# Tuning a minibinder against a cupin type-2 domain-containing protein

The target was a cupin type-2 domain-containing protein from Dikarya.

Target sequence: MSHPEPSQPVHAIKSSQIQPSGAQTEGMIRSNAIVDKCDGICATSMLAKPHTASAVHHHGEQDTIVYAVKGRGTVVSEGGKKRVDLEPGDFALIPAYMEHQEVNDSDEDIIWTIVRSGRIPDVVNLTGWNGEPVQV

Starting minibinder: GLSEKERLKEELEAKLEELQAKIRETKEAMRQNRREAAASHNGEREAEAAKIDKELDKEAYKYAKQYMKTKVELDDL

Folding the sequences together gives this model.
Amino acid sequence: MSHPEPSQPVHAIKSSQIQPSGAQTEGMIRSNAIVDKCDGICATSMLAKPHTASAVHHHGEQDTIVYAVKGRGTVVSEGGKKRVDLEPGDFALIPAYMEHQEVNDSDEDIIWTIVRSGRIPDVVNLTGWNGEPVQV
Amino acid sequence: GLSEKERLKEELEAKLEELQAKIRETKEAMRQNRREAAASHNGEREAEAAKIDKELDKEAYKYAKQYMKTKVELDDL
């Protein structure tokens, strides 16, 4: 019988405590919010500078929910042919293994809250659509 | 009967559904493998489960890549 994590009190992190952390992509600053705290989910914040794009990537078996906090950003998928624009208050689901790219084509910062299944974020950057994992 | 283009479209749509099912089934196999290993209370079994998970993860991603290629092909019709 598996043992669930020990009972823990409600855990909060203040926005002032959230700082850039973990692996970073140029122009896109990721900050851990609630990571390695339970087995079921983890949460990070992403700030993307104007006119930036992530590598094409996926998250393995993790499903990802994106909530747009500020700015107008885009999730690109399906080999670059599908674009989903997110305004503040919008949600997107990125299913496990689906290649995608976060894009900020606007002149302002965007901020997204990102929740993934699993205890710790998993990111597999690729050389492009249907490409190979990028080393390091 | 269906035109050649209509037959190809239906074939590609059916393949997309098949690939989605394979991804779903592979993820379920990963969850089941982990549940069984945890229930065994056996560290060697849990280590073996990690190896099996890694193989299943590679398999699921293979299907996902095929899905994306097929989706692009369908959209180009």

All structures and effects on binding were computed rather than measured.

## Trial 1: alanine 60 to glutamine, aspartate 75 to asparagine

Under these two binder mutations, predicted binding was far worse than for the starting design. In the binder's second helix, Ala60 had rested against target Tyr97, and Asp75 had lain near the like-charged target Glu78. The variant could not be placed reliably. Glutamine may have crowded the tyrosine, though the mutations were not separated.

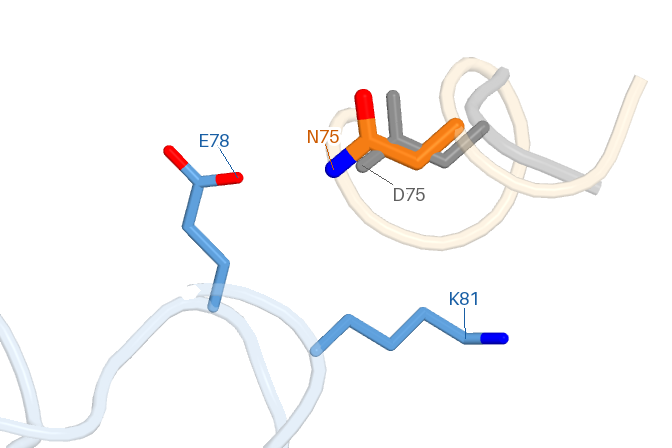
Aspartate 75 to asparagine, overlaid on the earlier pose, with the old side chain gray, the new one orange, and target Glu78 and Lys81 blue. These views use one predicted model apiece and draw its polar contacts as dashes; the discussion ignores those that don't recur across predictions.

## Trial 2: aspartate 57 to tyrosine, methionine 68 to asparagine

The bottom line on this pair was much poorer predicted binding. Binder Asp57 had hydrogen-bonded to and packed against target Tyr97, while binder Met68, further along the second helix, had touched target Glu99. No dependable pose emerged, and either mutation could have been responsible.

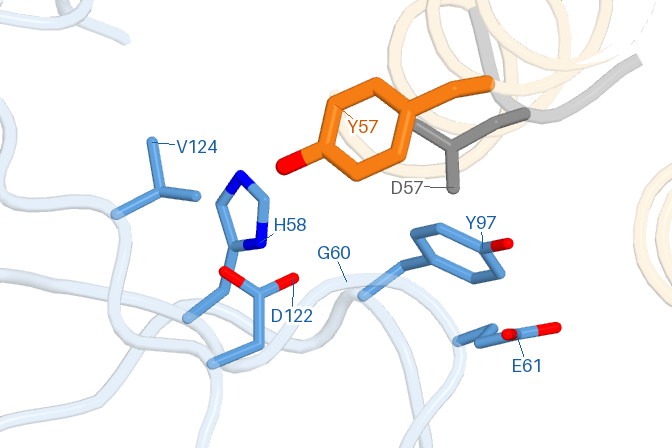
Aspartate 57 to tyrosine, with target His58, Glu61 and Tyr97.

## Trial 3: aspartate 57 to methionine, methionine 68 to glutamine

This variant's modelled affinity appeared far lower than that of the working design, still the starting sequence. Its placement was uncertain. Methionine lacks the carboxylate that binder Asp57 had offered target Tyr97, a plausible cost, although the mutation at position 68 prevented a clean assignment.

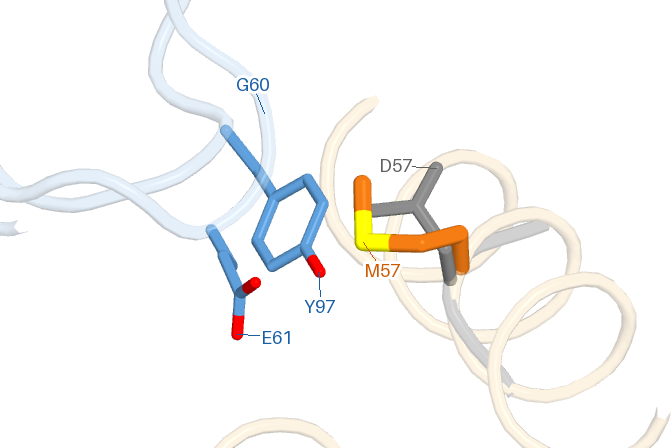
Aspartate 57 to methionine, overlaid on the earlier pose, with target Glu61 and Tyr97.

## Trial 4: aspartate 75 to serine

With this mutation, binding was predicted to be better. Binder Asp75 had held a negative charge close to target Glu78, whereas the small, neutral serine only grazed target Lys81. With so little new contact, the gain probably came from relieving repulsion. Ser75 entered the working design.

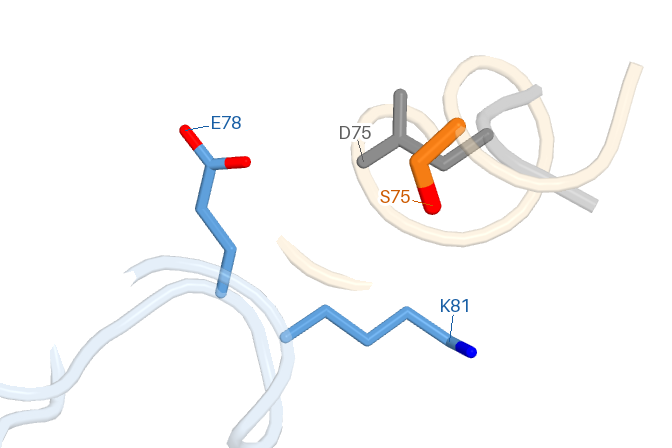
Aspartate 75 to serine, with target Glu78 and Lys81.

## Trial 5: alanine 64 to arginine

The verdict on this mutation was much poorer computed binding. The methyl group of binder Ala64 had sat against target Tyr97, and with arginine no trustworthy complex was found. A long, charged side chain probably could not fit where the helix approached the ring so closely.

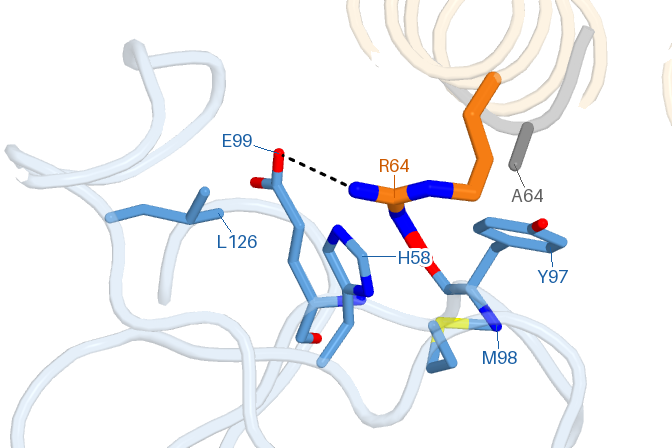
Alanine 64 to arginine, with target His58, Tyr97, Met98 and Glu99.

## Trial 6: glutamate 55 to alanine, tyrosine 61 to isoleucine

Compared with the working design, this variant had lower predicted affinity. Binder Tyr61 had packed against target His58 and Tyr97 and hydrogen-bonded to target Glu99. Isoleucine kept only the contact with Tyr97, against which binder Ile23 also settled. Leaving Glu99 without a replacement partner may have mattered. Binder position 55 made no lasting contact in either form, but an indirect effect remained possible.

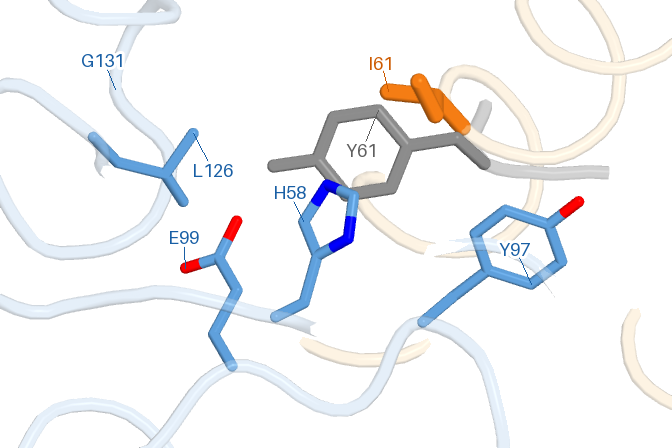
Tyrosine 61 to isoleucine, with target His58, Tyr97 and Glu99.

## Trial 7: arginine 34 to histidine, tyrosine 61 to leucine

Under this pair, modelled binding was far worse, and the pose was unresolved. Arg34, in the binder's first helix, had formed a salt bridge with target Glu61, which a shorter, mostly neutral histidine would struggle to keep. Leucine also lacked the hydroxyl that binder Tyr61 had offered target Glu99. Both losses may have contributed.

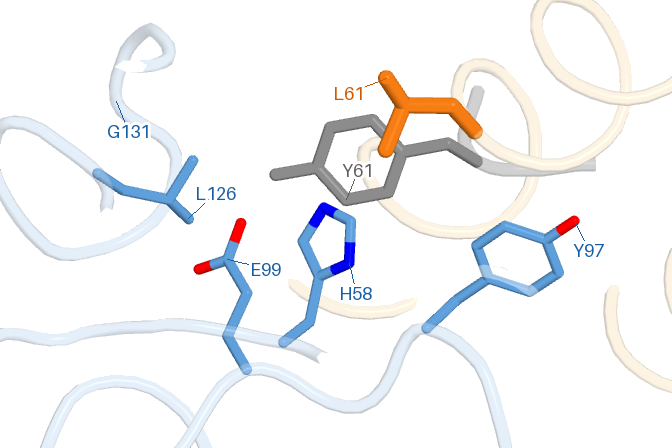
Tyrosine 61 to leucine, with target His58, Tyr97 and Glu99.

## Trial 8: aspartate 57 to tyrosine, methionine 68 to arginine

The net result of these mutations was much poorer predicted binding. In the working design, Met68 lay among target Glu78, Gly79, Glu99, Trp129 and Asn130. Arginine might seem suited to those acids, but the variant had no reliable placement. Either its bulk or the loss of binder Asp57's hydrogen bond could have outweighed any attraction.

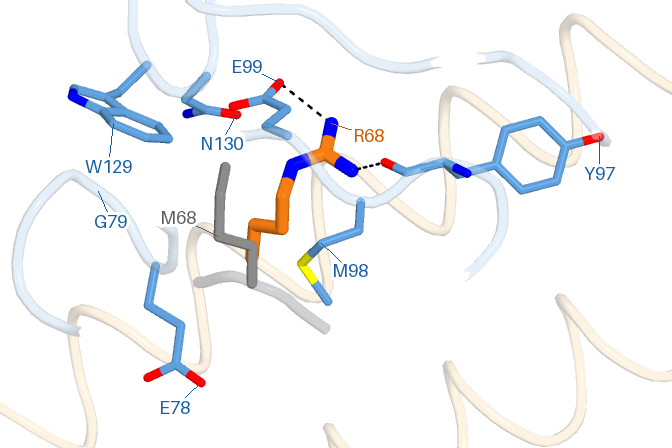
Methionine 68 to arginine, with target Glu78, Glu99 and Trp129.

## Trial 9: alanine 60 to methionine

This variant's computed affinity fell far below the working design's. Binder Ala60 had fitted against target Tyr97, and methionine left no convincing pose. Since both side chains are nonpolar, size was the likely problem, consistent with the glutamine tried here earlier.

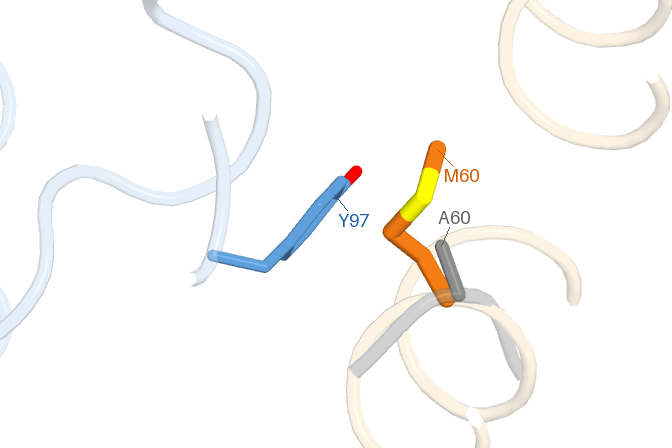
Alanine 60 to methionine, overlaid on the earlier pose, with target Tyr97.

## Trial 10: aspartate 57 to serine, serine 75 to aspartate

With both mutations, expected binding was far worse, and the new contacts could not be established. Binder Asp75 restored the charge that had been disfavored beside target Glu78. Binder Ser57 may also have been too short to hydrogen-bond to target Tyr97, although its share was not isolated.

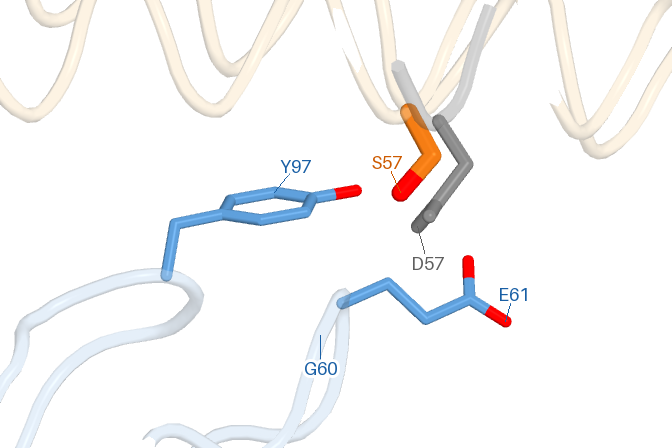
Aspartate 57 to serine, with target Gly60, Glu61 and Tyr97.

## Trial 11: arginine 34 to glutamate

The bottom line on this charge reversal was much poorer predicted binding. Binder Arg34 had paired with target Glu61, and glutamate put a negative charge beside that same acid. Turning a salt bridge into a repulsion most likely explained the loss.

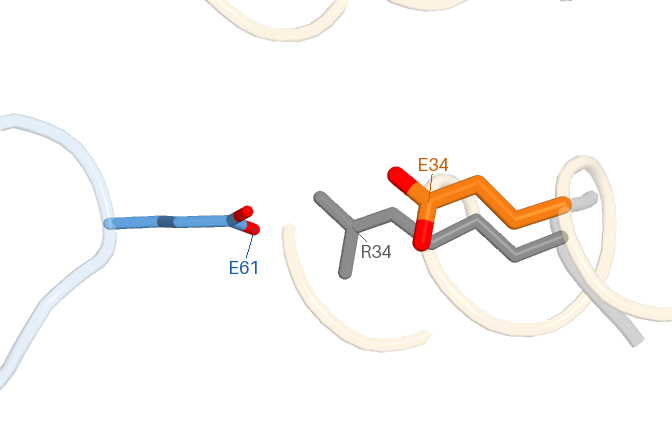
Arginine 34 to glutamate, with target Glu61.

## Trial 12: lysine 27 to leucine

Seemingly, this variant's modelled affinity was about the same as the working design's. Lys27, in the binder's first helix, had formed a salt bridge with target Asp63 and touched target Ala96 and Tyr97. Leucine instead leaned on target Glu61 and Tyr97, while binder Met68 traded target Glu78 and Asn130 for Met98. New packing may have offset the lost bridge. The working design kept Lys27.

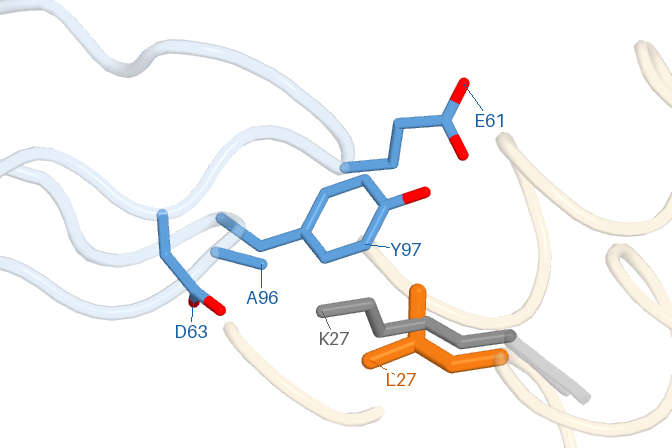
Lysine 27 to leucine, with target Glu61, Asp63, Ala96 and Tyr97.

## Trial 13: aspartate 76 to tyrosine

Under this mutation, predicted binding was far worse. Asp76, near the binder's C-terminus, had formed a salt bridge with target Lys81. The tyrosine variant could not be positioned with confidence, suggesting that a bulky, neutral ring was no substitute for that charge pair.

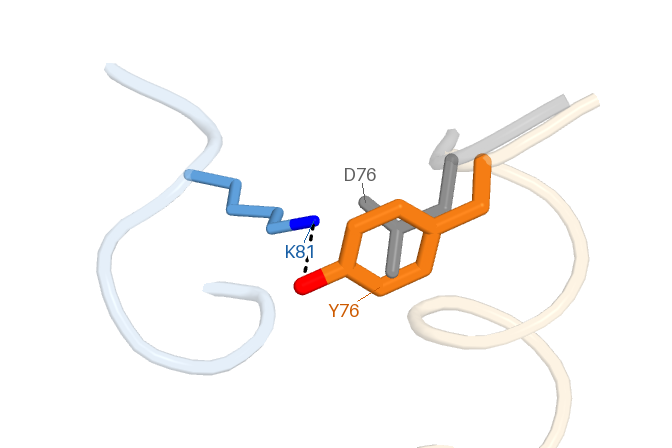
Aspartate 76 to tyrosine, with target Lys81.

## Trial 14: lysine 27 to tyrosine, alanine 60 to tyrosine

The upshot of this pair was much poorer computed binding, with no settled pose. Both original binder residues had touched target Tyr97. Because position 27 had tolerated leucine while position 60 had not accepted methionine, crowding at 60 seemed the likelier cause, though either new ring could have interfered.

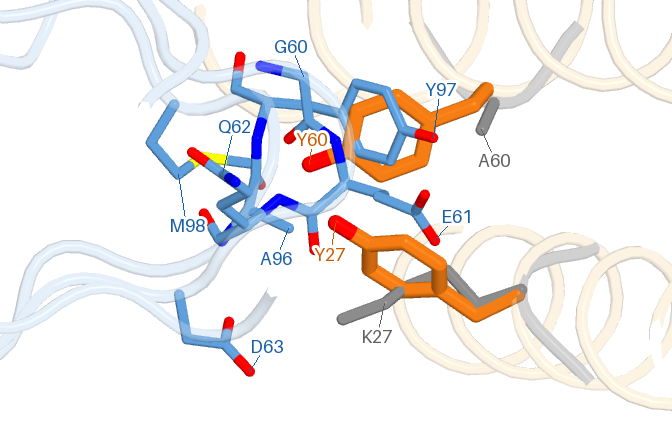
Lysine 27 to tyrosine and alanine 60 to tyrosine, overlaid on the earlier pose, with target Asp63, Ala96 and Tyr97.

## Trial 15: tyrosine 61 to valine, methionine 68 to glutamine

Relative to the working design, this variant's predicted affinity was far higher. Binder Val61 kept contact with target Tyr97 but gave up target His58 and Glu99. Binder Gln68 packed against target Glu78, Gly79 and Glu99, hydrogen-bonding to Glu99 and the backbone of Gly79. Binder Lys65 also gained a salt bridge with target Glu99, and binder Lys69 reached target Asn130.

These new partners for Glu99 may explain why losing the tyrosine was affordable here, unlike in trial 6. Gln68 had fared badly alongside Met57, however, so the credit belonged to the pair. Both mutations were carried forward.

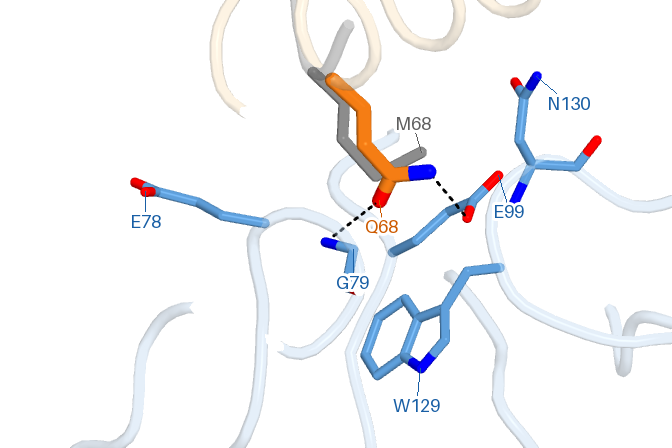
Methionine 68 to glutamine, with target Glu78, Gly79 and Glu99.

## Trial 16: histidine 41 to leucine, lysine 65 to leucine

With these two leucines, modelled binding was far worse, and no credible complex emerged. Binder Lys65 had paired with target Glu99 and hydrogen-bonded to the backbone of target Asn130 and Gly131, which a leucine side chain cannot do. His41, in the binder's loop, had no persistent target contact, but its mutation may also have contributed.

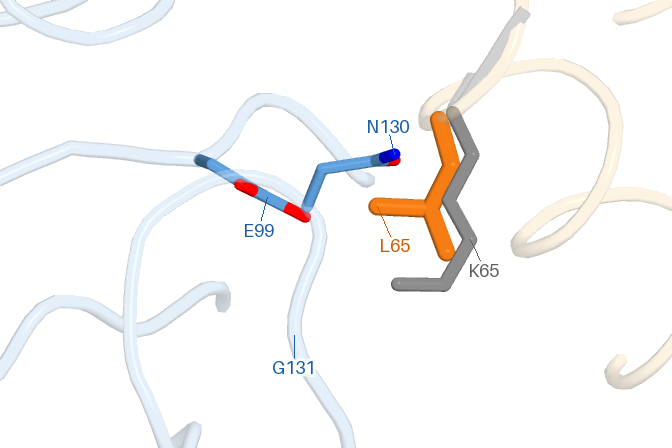
Lysine 65 to leucine, overlaid on the earlier pose, with target Glu99, Asn130 and Gly131.

## Trial 17: leucine 16 to alanine, histidine 41 to glycine

The verdict on this pair was improved predicted binding. Neither position, in the binder's first helix and loop respectively, held a stable target contact before or after. Elsewhere, binder Ser75 settled against target Lys81, binder Lys69 left target Asn130, and binder Lys71 lost its salt bridge with target Glu78. These shifts did not explain the gain. Both mutations joined the working design.

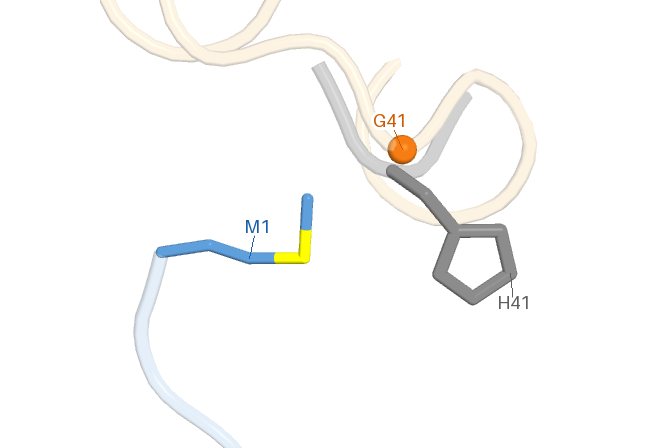
Histidine 41 to glycine, with target Met1.

## Trial 18: glutamate 46 to isoleucine, aspartate 57 to arginine

This variant's computed affinity appeared far lower than the working design's. Binder Arg57 formed a salt bridge with target Glu61 but lost aspartate's hydrogen bond and packing with target Tyr97. Binder position 46 had no regular target contact either way, so the exchange at 57 was the likelier cause.

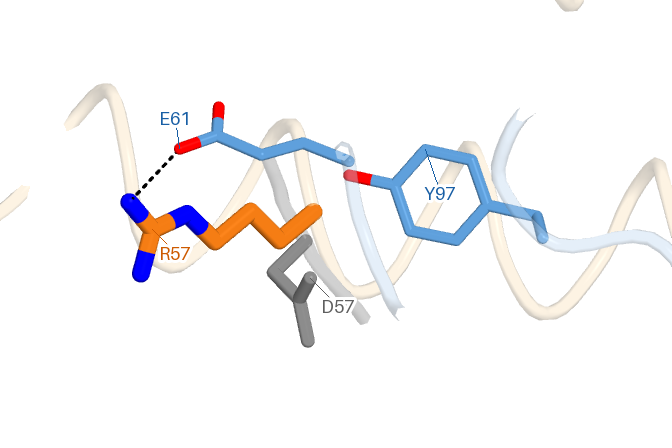
Aspartate 57 to arginine, with target Glu61 and Tyr97.

## Trial 19: isoleucine 23 to aspartate, glycine 41 to leucine

Under these mutations, predicted binding was far worse, and the pose was indeterminate. Binder Ile23 had only brushed target Tyr97 and Met98, and binder Gly41 had no consistent contact. A charge beside those largely nonpolar residues, or an altered loop, may have been responsible.

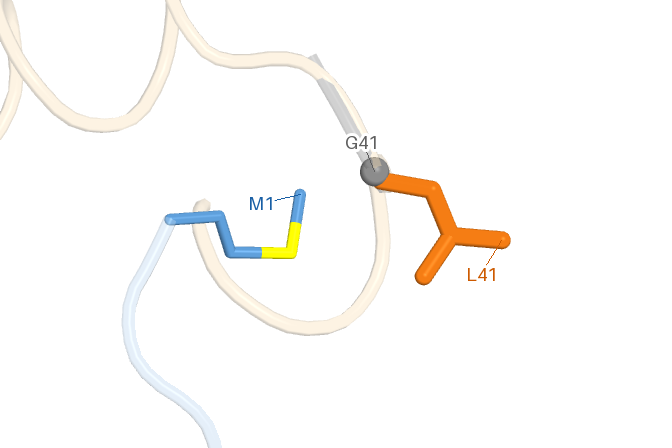
Glycine 41 to leucine, overlaid on the earlier pose, with target Met1.

## The resulting design and what the target wants

The best design came from trial 17 and was predicted to bind far better than the start. It combined leucine 16 to alanine, histidine 41 to glycine, tyrosine 61 to valine, methionine 68 to glutamine and aspartate 75 to serine.

Final sequence: GLSEKERLKEELEAKAEELQAKIRETKEAMRQNRREAAASGNGEREAEAAKIDKELDKEAVKYAKQYQKTKVELSDL

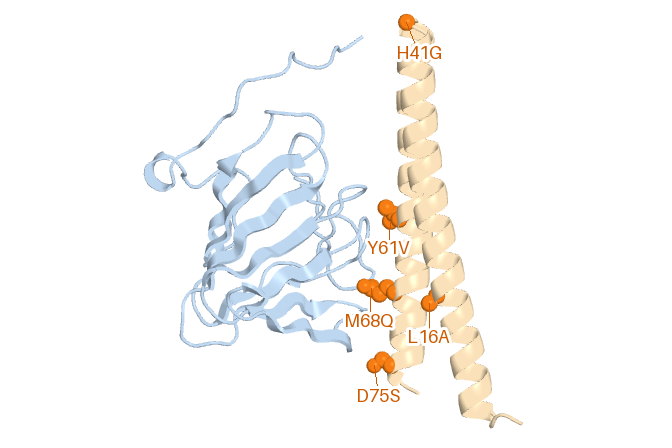
The final complex, with the target pale blue, the binder pale orange and the mutated side chains as orange spheres.

The predictions favored a close fit around target Tyr97, with a hydrogen-bonding aspartate at binder position 57 and small alanines at 60 and 64. Position 27 accepted lysine or leucine. Valine at 61 was favored together with glutamine at 68, which joined binder Lys65 in supplying polar partners to target Glu99 and the nearby backbone.

They also favored complementary charges, with binder Arg34 facing target Glu61 and binder Asp76 facing target Lys81, and a neutral serine at binder position 75. The things to avoid in the binder were bulk at 60 or 64, acids at 34 or 75, loss of Asp76 and, judging only from paired mutations, replacement of Asp57 or Lys65.